# Side-chain swaps in a minibinder against 4,5-dioxygenase

The target was 4,5-dioxygenase from Pseudomonadota.

Target sequence: MTQVKGYHAHVYYDAATRPIAERLRDTIVAKFAVEPGAFSDEPRGPHPISQFNVIFETPEFQNIVPWLMLNREGLNVLVHPLTESNYDDHSKLALWLGTPVPLRLDRLSGKLPESLLPTAQRA

Starting minibinder: SLLLLVVQILLSMADKNSPVYKNLKRYYDRYIKYGDLDPEQKKVYEDVMQKFAKKLKAEIEAAAKQ

A model of the two together, with the target as the first chain:
């Protein structure tokens, strides 16, 4: 039985839509119990284009995910669980809102680093 | 740091039922709990706390005028 320790949502953008992403992150942190990530304007890890993430625990899934469906303003969003397999989290366990971004899955190995878990879930 | 001192003061003065208070306190408590945040996460939390602190200060000032 796969244990889920939380979720990430990744909001993808480009230079033209970065102002939208900025407003989305501001709104998300005001409305939901998340741990926000930085705007990564350059490729990072499996993410081949610009994005920011938010980390949230399971109870917020039912709140933030439906909100993103309605309010993402056309930006593509990856929602994934945090399991023992970082590869599976970004592949077979991924939920895409909008058009999937072609992730660099070959960059994923081993378990997710502790720093990417919700603070409440860290050892 | 000056930010953390300002946040502590604002949290002591504010209506604890305010959604802005609850958000600022949540991010402040997480910031303190981490100990050695990596620099990138530290900056993100500081930016978020600054935004909520500004809003909370405005709420406190508005309440004082009533």
């Amino acid at each position: 039985m796969t244990q889920v320790k939380g979720y990430h949502a990744h909001v993808y953008y480009d230079a033209a839509t970065r102002p939208i992403a900025e407003r989305l992150r501001d709104t998300i942190v005001a409305k939901f119990a998340v741990e926000p990530g930085a705007f990564s304007d350059e490729p990072r890890g499996p993410h081949p284009i610009s994005q920011f993430n938010v980390i949230f625990e399971t109870p917020e899934f039912q709140n933030i995910v439906p909100w993103l469906m309605l309010n993402r303003e056309g930006l593509n969003v990856l929602v994934h669980p945090l399991t023992e397999s970082n590869y599976d989290d970004h592949s077979k366990l991924a939920l895409w809102l909008g058009t999937p971004v072609p992730l660099r899955l070959d960059r994923l190995s081993g378990k997710l680093p502790e720093s990417l878990l919700p603070t409440a879930q860290r050892a | 740091s000056l930010l953390l001192l300002v946040v502590q003061i604002l949290l002591s003065m504010a209506d604890k039922n305010s959604p802005v208070y609850k958000n600022l306190k949540r991010y402040y408590d997480r910031y303190i709990k981490y100990g050695d945040l990596d620099p990138e996460q530290k900056k993100v939390y500081e930016d978020v706390m600054q935004k909520f602190a500004k809003k909370l200060k405005a709420e406190i000032e508005a309440a004082a005028k009533q």

All structures and binding outcomes described here were predicted by computation, and none was measured in an assay.

## Round 1: Y34I/V44W

In the starting design, the first reference, binder Y34 on helix 2 hydrogen-bonded to target E35 and R122 and lay against T119 and R122. Binder V44, on helix 3, rested on the target loop P36, G37 and A38.

When assessed, Y34I/V44W was predicted to fall far short of the reference. No reliable bound arrangement emerged. Tryptophan may have been too bulky for a site so near the target backbone, although neither swap was tried alone.

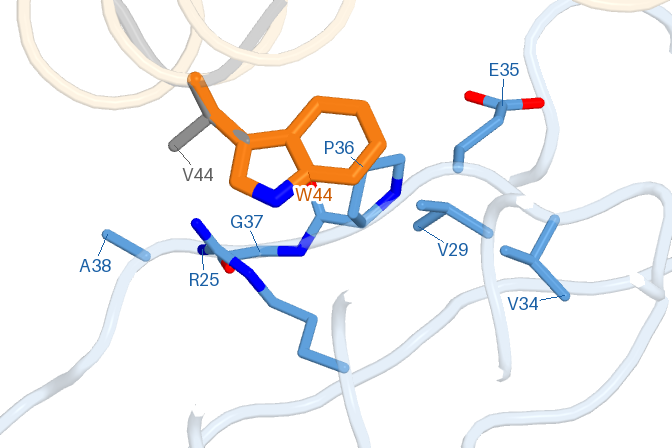
V44W overlaid on the reference pose near target P36, G37 and A38, with the old side chain gray, the new one orange and target residues blue. Throughout, dashed lines are the polar contacts of just the one model drawn; only those that persist from model to model count as bonds in the text.

## Round 2: Y34Q/V44F/F52Y

Binder Y34 and V44 changed again, along with F52, whose ring covered V29 and A30 on a target helix.

Compared with the reference, this binder showed a large loss of predicted affinity. It could not be placed with confidence. Crowding at position 44 or a new hydroxyl beside nonpolar target residues could have contributed.

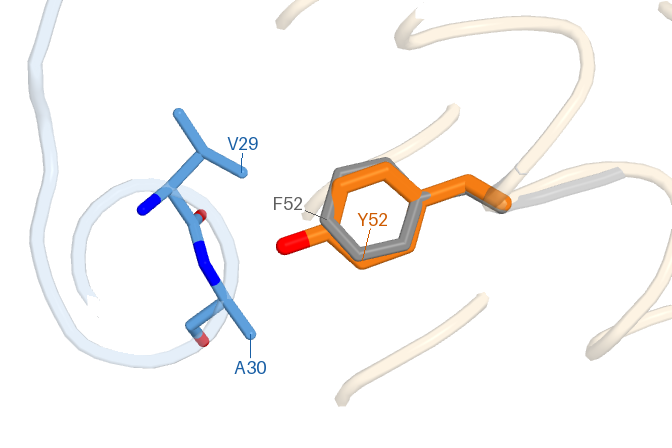
F52Y overlaid on the reference pose, beside target V29 and A30.

## Round 3: Q41K/V48D

Both binder residues made only glancing contact, Q41 with target R122 and V48 with target P36.

One would expect Q41K/V48D to bind far more weakly than the reference. Its position on the target was uncertain. Lysine may have been repelled by the target arginine, and aspartate is costly to shield from water against a proline ring.

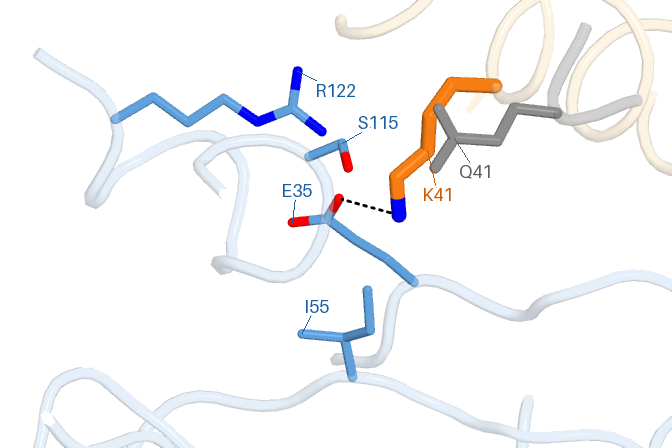
Q41K with target E35, I55, S115 and R122.

## Round 4: Y45E/K51E

Binder Y45 grazed target E35 and P36, while binder K51 formed a salt bridge with target D26.

With Y45E/K51E on the binder, predicted binding went sharply down against the reference. No dependable complex formed in the model. Charge repulsion was a plausible cause, since each glutamate replaced a residue facing an acidic target side chain.

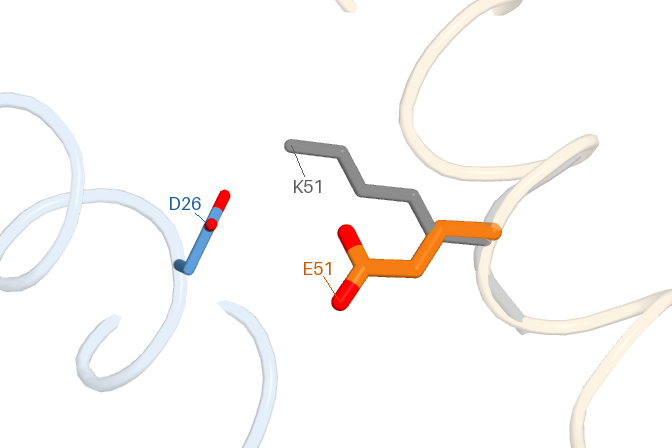
K51E overlaid on the reference pose, beside target D26.

## Round 5: N23E/F52D

Binder N23 hydrogen-bonded to the backbone of target A30, and binder F52 sat against target V29 and A30.

What N23E/F52D did to modelled binding, relative to the reference, was reduce it greatly. The new contacts could not be established. Glutamate cannot donate a hydrogen bond as asparagine does, and aspartate offers little nonpolar surface, so either swap may have loosened the hold on the target helix.

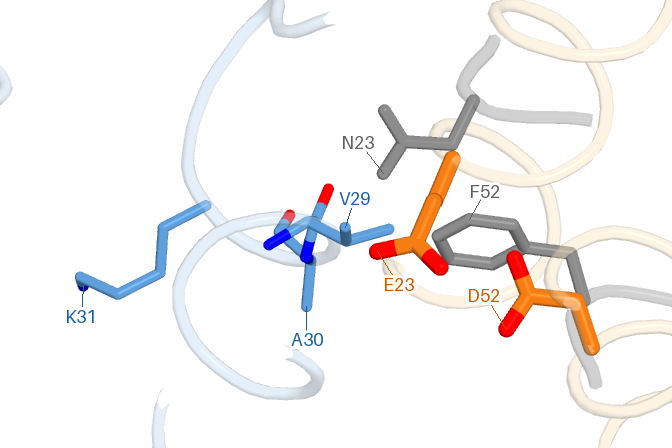
N23E and F52D with target V29, A30 and K31.

## Round 6: E40S/Y45F

Binder E40 lay against target A38 and formed a salt bridge with target R44. Binder Y45 only brushed target E35 and P36.

As for E40S/Y45F, the binder was predicted to hold the target more loosely than the reference did. F45 settled more closely onto target E35 and P36, but S40 lost the salt bridge and scarcely reached A38. Binder R30 also lost its hydrogen bond to the backbone of target V34. The closer packing apparently did not repay the missing polar contacts.

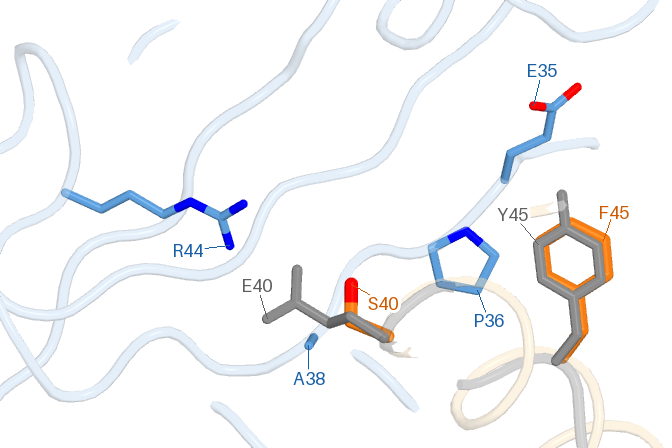
Y45F and E40S with target E35, P36, A38 and R44.

## Round 7: Y27A/Y34E/E40I

Binder Y27 hydrogen-bonded to the backbone of target V34 and leaned on P36. Binder Y34 engaged target E35, T119 and R122, and binder E40 paired with target R44.

On assessment, this variant was predicted to underperform the reference by a wide margin. It found no convincing pose. Losing the Y27 ring and hydroxyl, or the E40 salt bridge, could have been responsible.

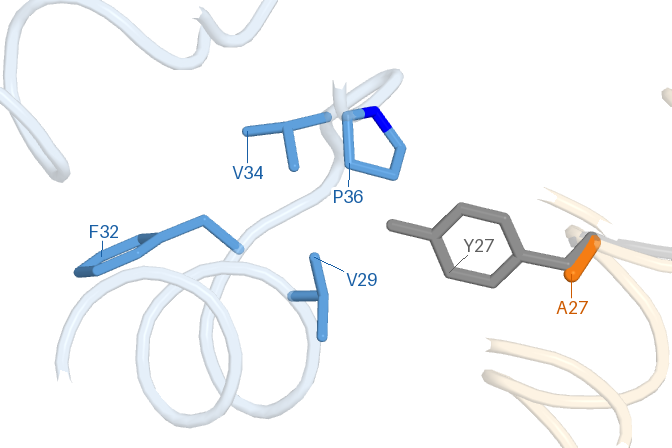
Y27A overlaid on the reference pose, among target V29, F32, V34 and P36.

## Round 8: N23Q/K51N/F52Y

These binder positions all faced the target helix: N23 at the A30 backbone, K51 at D26, and F52 at V29 and A30.

In comparison to the reference, the binder carrying these swaps lost much of its computed affinity. No trustworthy placement resulted. Even modest changes can spoil a close fit, and glutamine's extra length, asparagine's lack of charge and tyrosine's hydroxyl were all possible causes.

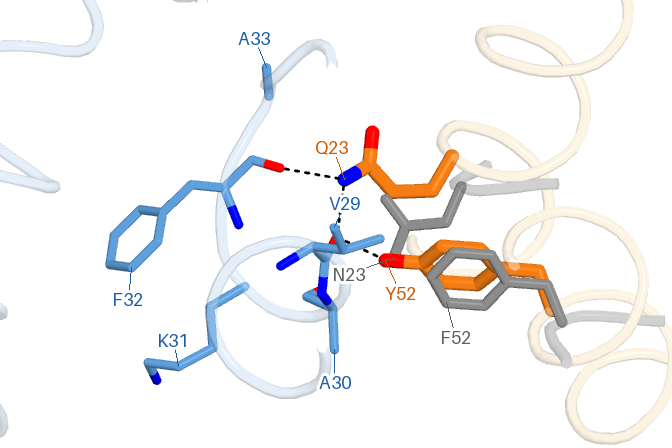
F52Y and N23Q beside the target stretch from V29 to A33.

## Round 9: R26E/Y27R/Y34Q

Along binder helix 2, R26 rested on target A33, Y27 met target V34 and P36, and Y34 reached target E35, T119 and R122.

The variant would be expected to bind much more weakly than the reference. Its bound geometry was unresolved. A flexible, charged arginine may have been a poor substitute for the flat ring against the target proline, though the other swaps clouded that reading.

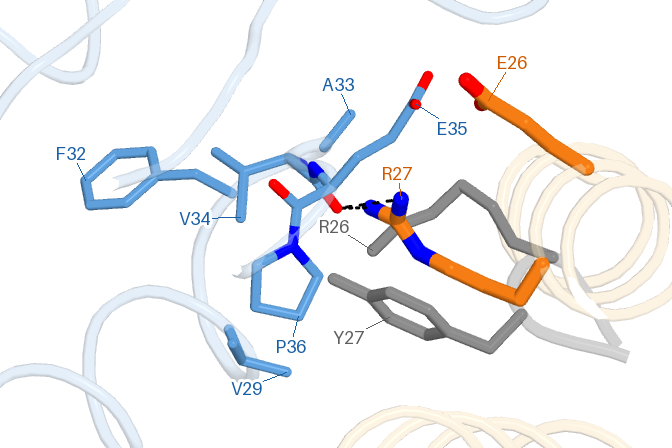
Y27R and R26E with target V29, A33, V34, E35 and P36.

## Round 10: R26F

Only binder R26, which lay against target A33, was swapped.

R26F on the binder sent predicted binding far below that of the reference. With no credible pose, contacts could not explain the drop. The lone swap did show that phenylalanine was poorly tolerated here, perhaps because arginine's charge or flexibility mattered.

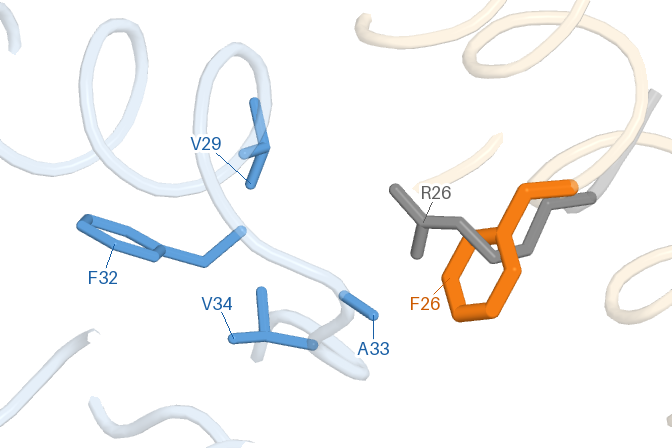
R26F with target V29, F32, A33 and V34.

## Round 11: R26I/Y27F/E40F

Binder R26 touched target A33, Y27 bonded to the target V34 backbone, and E40 met target A38 and R44.

The predicted effect of R26I/Y27F/E40F was to reduce binding steeply relative to the reference. The model gave no firm arrangement. All the replacements were nonpolar, and removing the Y27 hydroxyl or either charge may have cost more than any new packing returned.

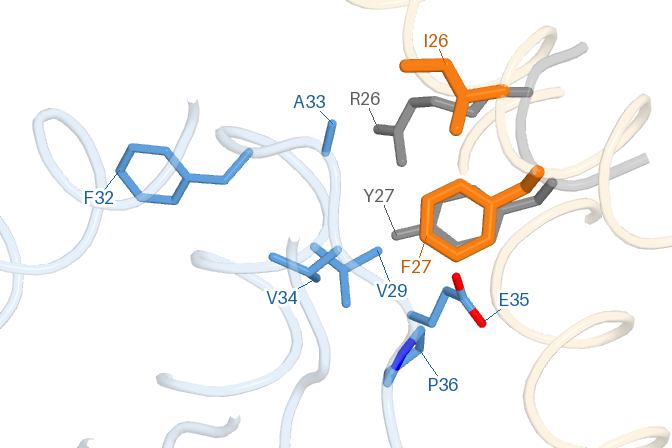
Y27F and R26I with target V29, A33, V34 and P36.

## Round 12: R26E/Y27V/V44K

Binder R26, Y27 and V44 together followed the target loop from A33 to A38.

Regarding R26E/Y27V/V44K, the prediction was for far looser binding than the reference, which was still the starting design. No reliable contacts could be read. Valine probably lacked tyrosine's reach, and lysine may have fitted badly against the loop.

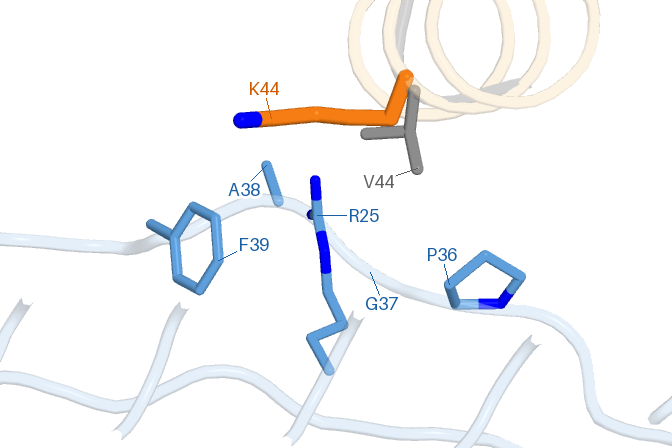
V44K overlaid on the reference pose, near target R25, P36, G37 and A38.

## Round 13: R30L

Binder R30, on helix 2, hydrogen-bonded to the backbone of target V34 and lay along E35.

Once assessed, R30L was predicted to outperform the reference by a large margin, and it became the new reference. L30 itself only skimmed target E35 and T119. Elsewhere, binder Y27 gained packing against target V29, binder Q41 a hydrogen bond to the target P36 backbone, and binder Y45 closer contact with P36.

The compact, helix-favoring leucine may have let both helices seat better. A residue that makes a hydrogen bond can still be worth replacing, and the benefit may appear at other positions.

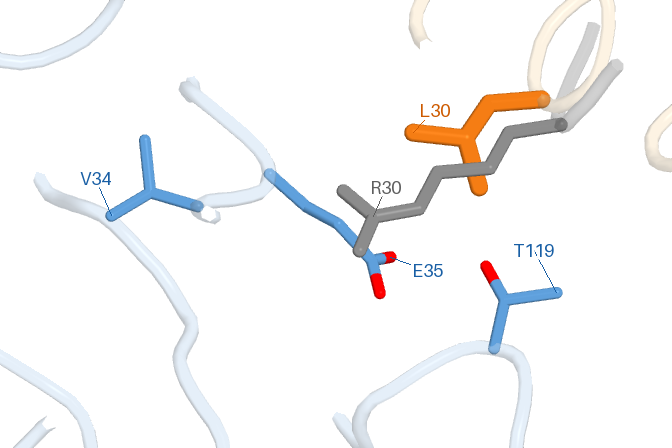
R30L with target V34, E35 and T119.

## Round 14: Y45T/F52L

In the reference, now carrying L30, binder Y45 pressed on target P36 and binder F52 on target V29 and A30.

Set against that reference, Y45T/F52L showed a large loss of modelled affinity. It could not be positioned reliably. Both swaps traded rings for smaller side chains, which probably left nonpolar target surface uncovered.

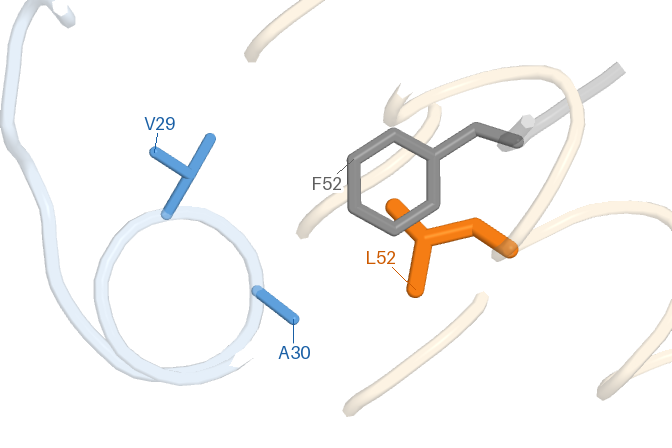
F52L with target V29 and A30.

## Round 15: N23L/Y27N

Binder N23 bonded to the target A30 backbone. Binder Y27 now hydrogen-bonded to the backbones of target V29 and V34 while lying against V29 and P36.

One would expect far weaker binding from N23L/Y27N than from the reference. The complex was too uncertain to interpret. Leucine's side chain cannot hydrogen-bond and asparagine is much shorter than tyrosine, so both backbone anchors may have been lost.

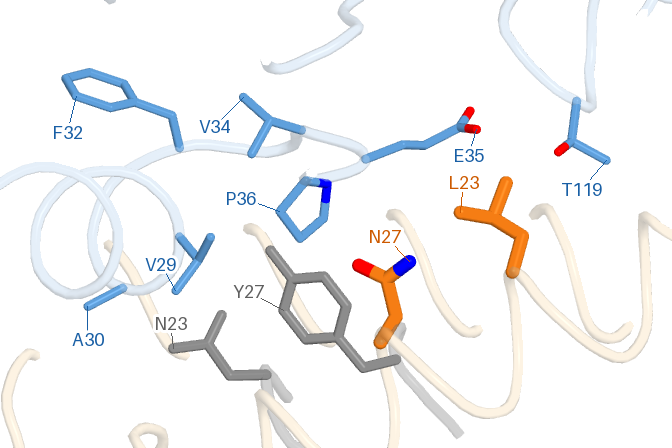
Y27N and N23L with target V29, A30, V34 and P36.

## Round 16: P19Q/D38S/V48L

Binder P19, in helix 2, and D38, in a loop, had no lasting contact with the target. Binder V48 just reached target V29 and P36.

With P19Q/D38S/V48L, predicted binding went up against the reference, and all three swaps were carried forward. L48 packed against target V29 and P36, Q19 grazed target A30, and S38 still made no steady contact. Binder Y27 lost its packing on target V29, Y45 its packing on P36, and R26 a hydrogen bond it had been making to the target V34 backbone.

The longer leucine plausibly filled a nonpolar gap, a site unsuited to the aspartate tried earlier. Removing a helical proline might also have helped, so no single swap could take the credit.

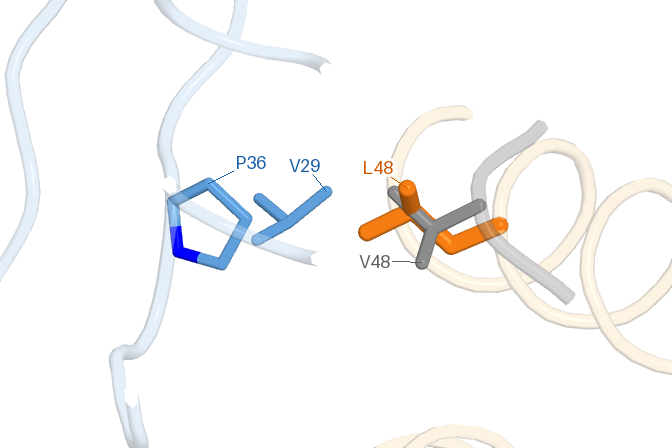
V48L with target V29 and P36.

## Round 17: I32V/Y34G

Binder I32 made no consistent target contact. Binder Y34 lay against target T119 and R122 and hydrogen-bonded to R122.

In the case of I32V/Y34G, the binder was predicted to bind more tightly than the reference and replaced it. V32 likewise stayed out of the interface, and G34 only just met target R122. The contacts did not explain the gain. They did suggest that the tyrosine was dispensable in this background, so earlier variants that replaced it may have suffered from their other swaps.

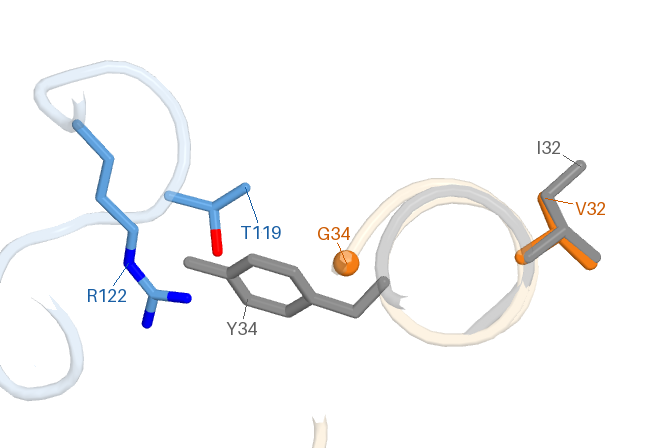
Y34G and I32V with target T119 and R122.

## Round 18: R26A/Y27K/F52Y

Binder R26 rested on target A33, and binder F52 on target V29 and A30. Binder Y27 again packed against target V29 as well as P36, and bonded to the V34 backbone.

When assessed, this variant was predicted to perform far below the reference. No convincing complex emerged. Lysine probably could not reproduce the tyrosine's fit, although shortening R26 or adding a hydroxyl to F52 could also have mattered.

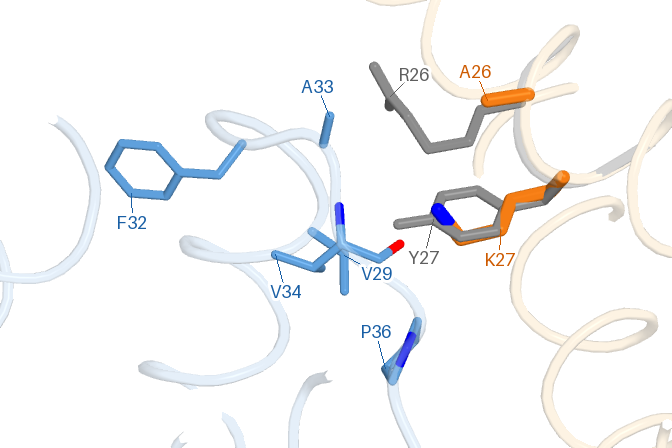
Y27K and R26A overlaid on the reference pose, near target V29, A33, V34 and P36.

## The final design

The best design carried P19Q/R30L/I32V/Y34G/D38S/V48L. It was predicted to bind far better than the starting design, and its interface was modelled with confidence.

Final sequence: SLLLLVVQILLSMADKNSQVYKNLKRYYDLYVKGGDLSPEQKKVYEDLMQKFAKKLKAEIEAAAKQ

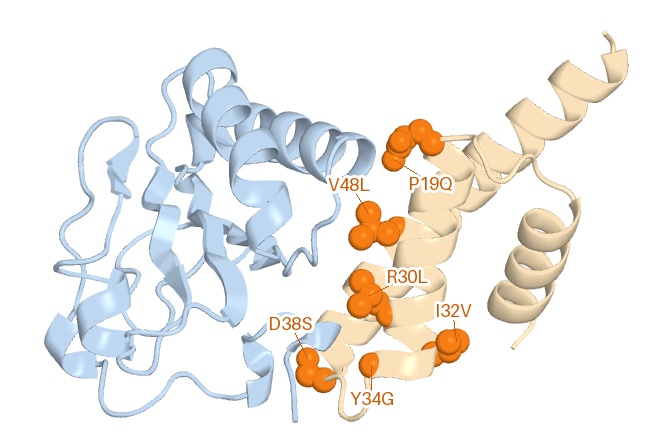
The whole final complex, with the target pale blue, the binder pale orange and side chains that differ from the start as orange spheres.

## What this target wants from a binder

The predictions favored nonpolar cover over target V29, A30 and the loop from P36 to A38. The binder supplied it with phenylalanine at 52, leucine at 48, a small valine at 44 and tyrosine at 27, which also bonded to the target V34 backbone. The amides of binder N23 and Q41 held the backbone at target A30 and P36, and binder R26 lay on target A33. Complementary charges flanked this patch, with binder K51 meeting target D26 and binder E40 meeting target R44.

Leucine in place of arginine at binder position 30, which ended up against target E35 and T119, gave the only gain traceable to a single swap. A large side chain at binder position 34 was unnecessary in the final design.

The predictions disfavored phenylalanine at binder position 26. They also went against variants that replaced Y27 or F52, put bulk or charge at 44, placed acids at 23, 45, 48 or 51, or removed either salt bridge. Those swaps always came in combination, so each is a caution whose individual cost remains unknown.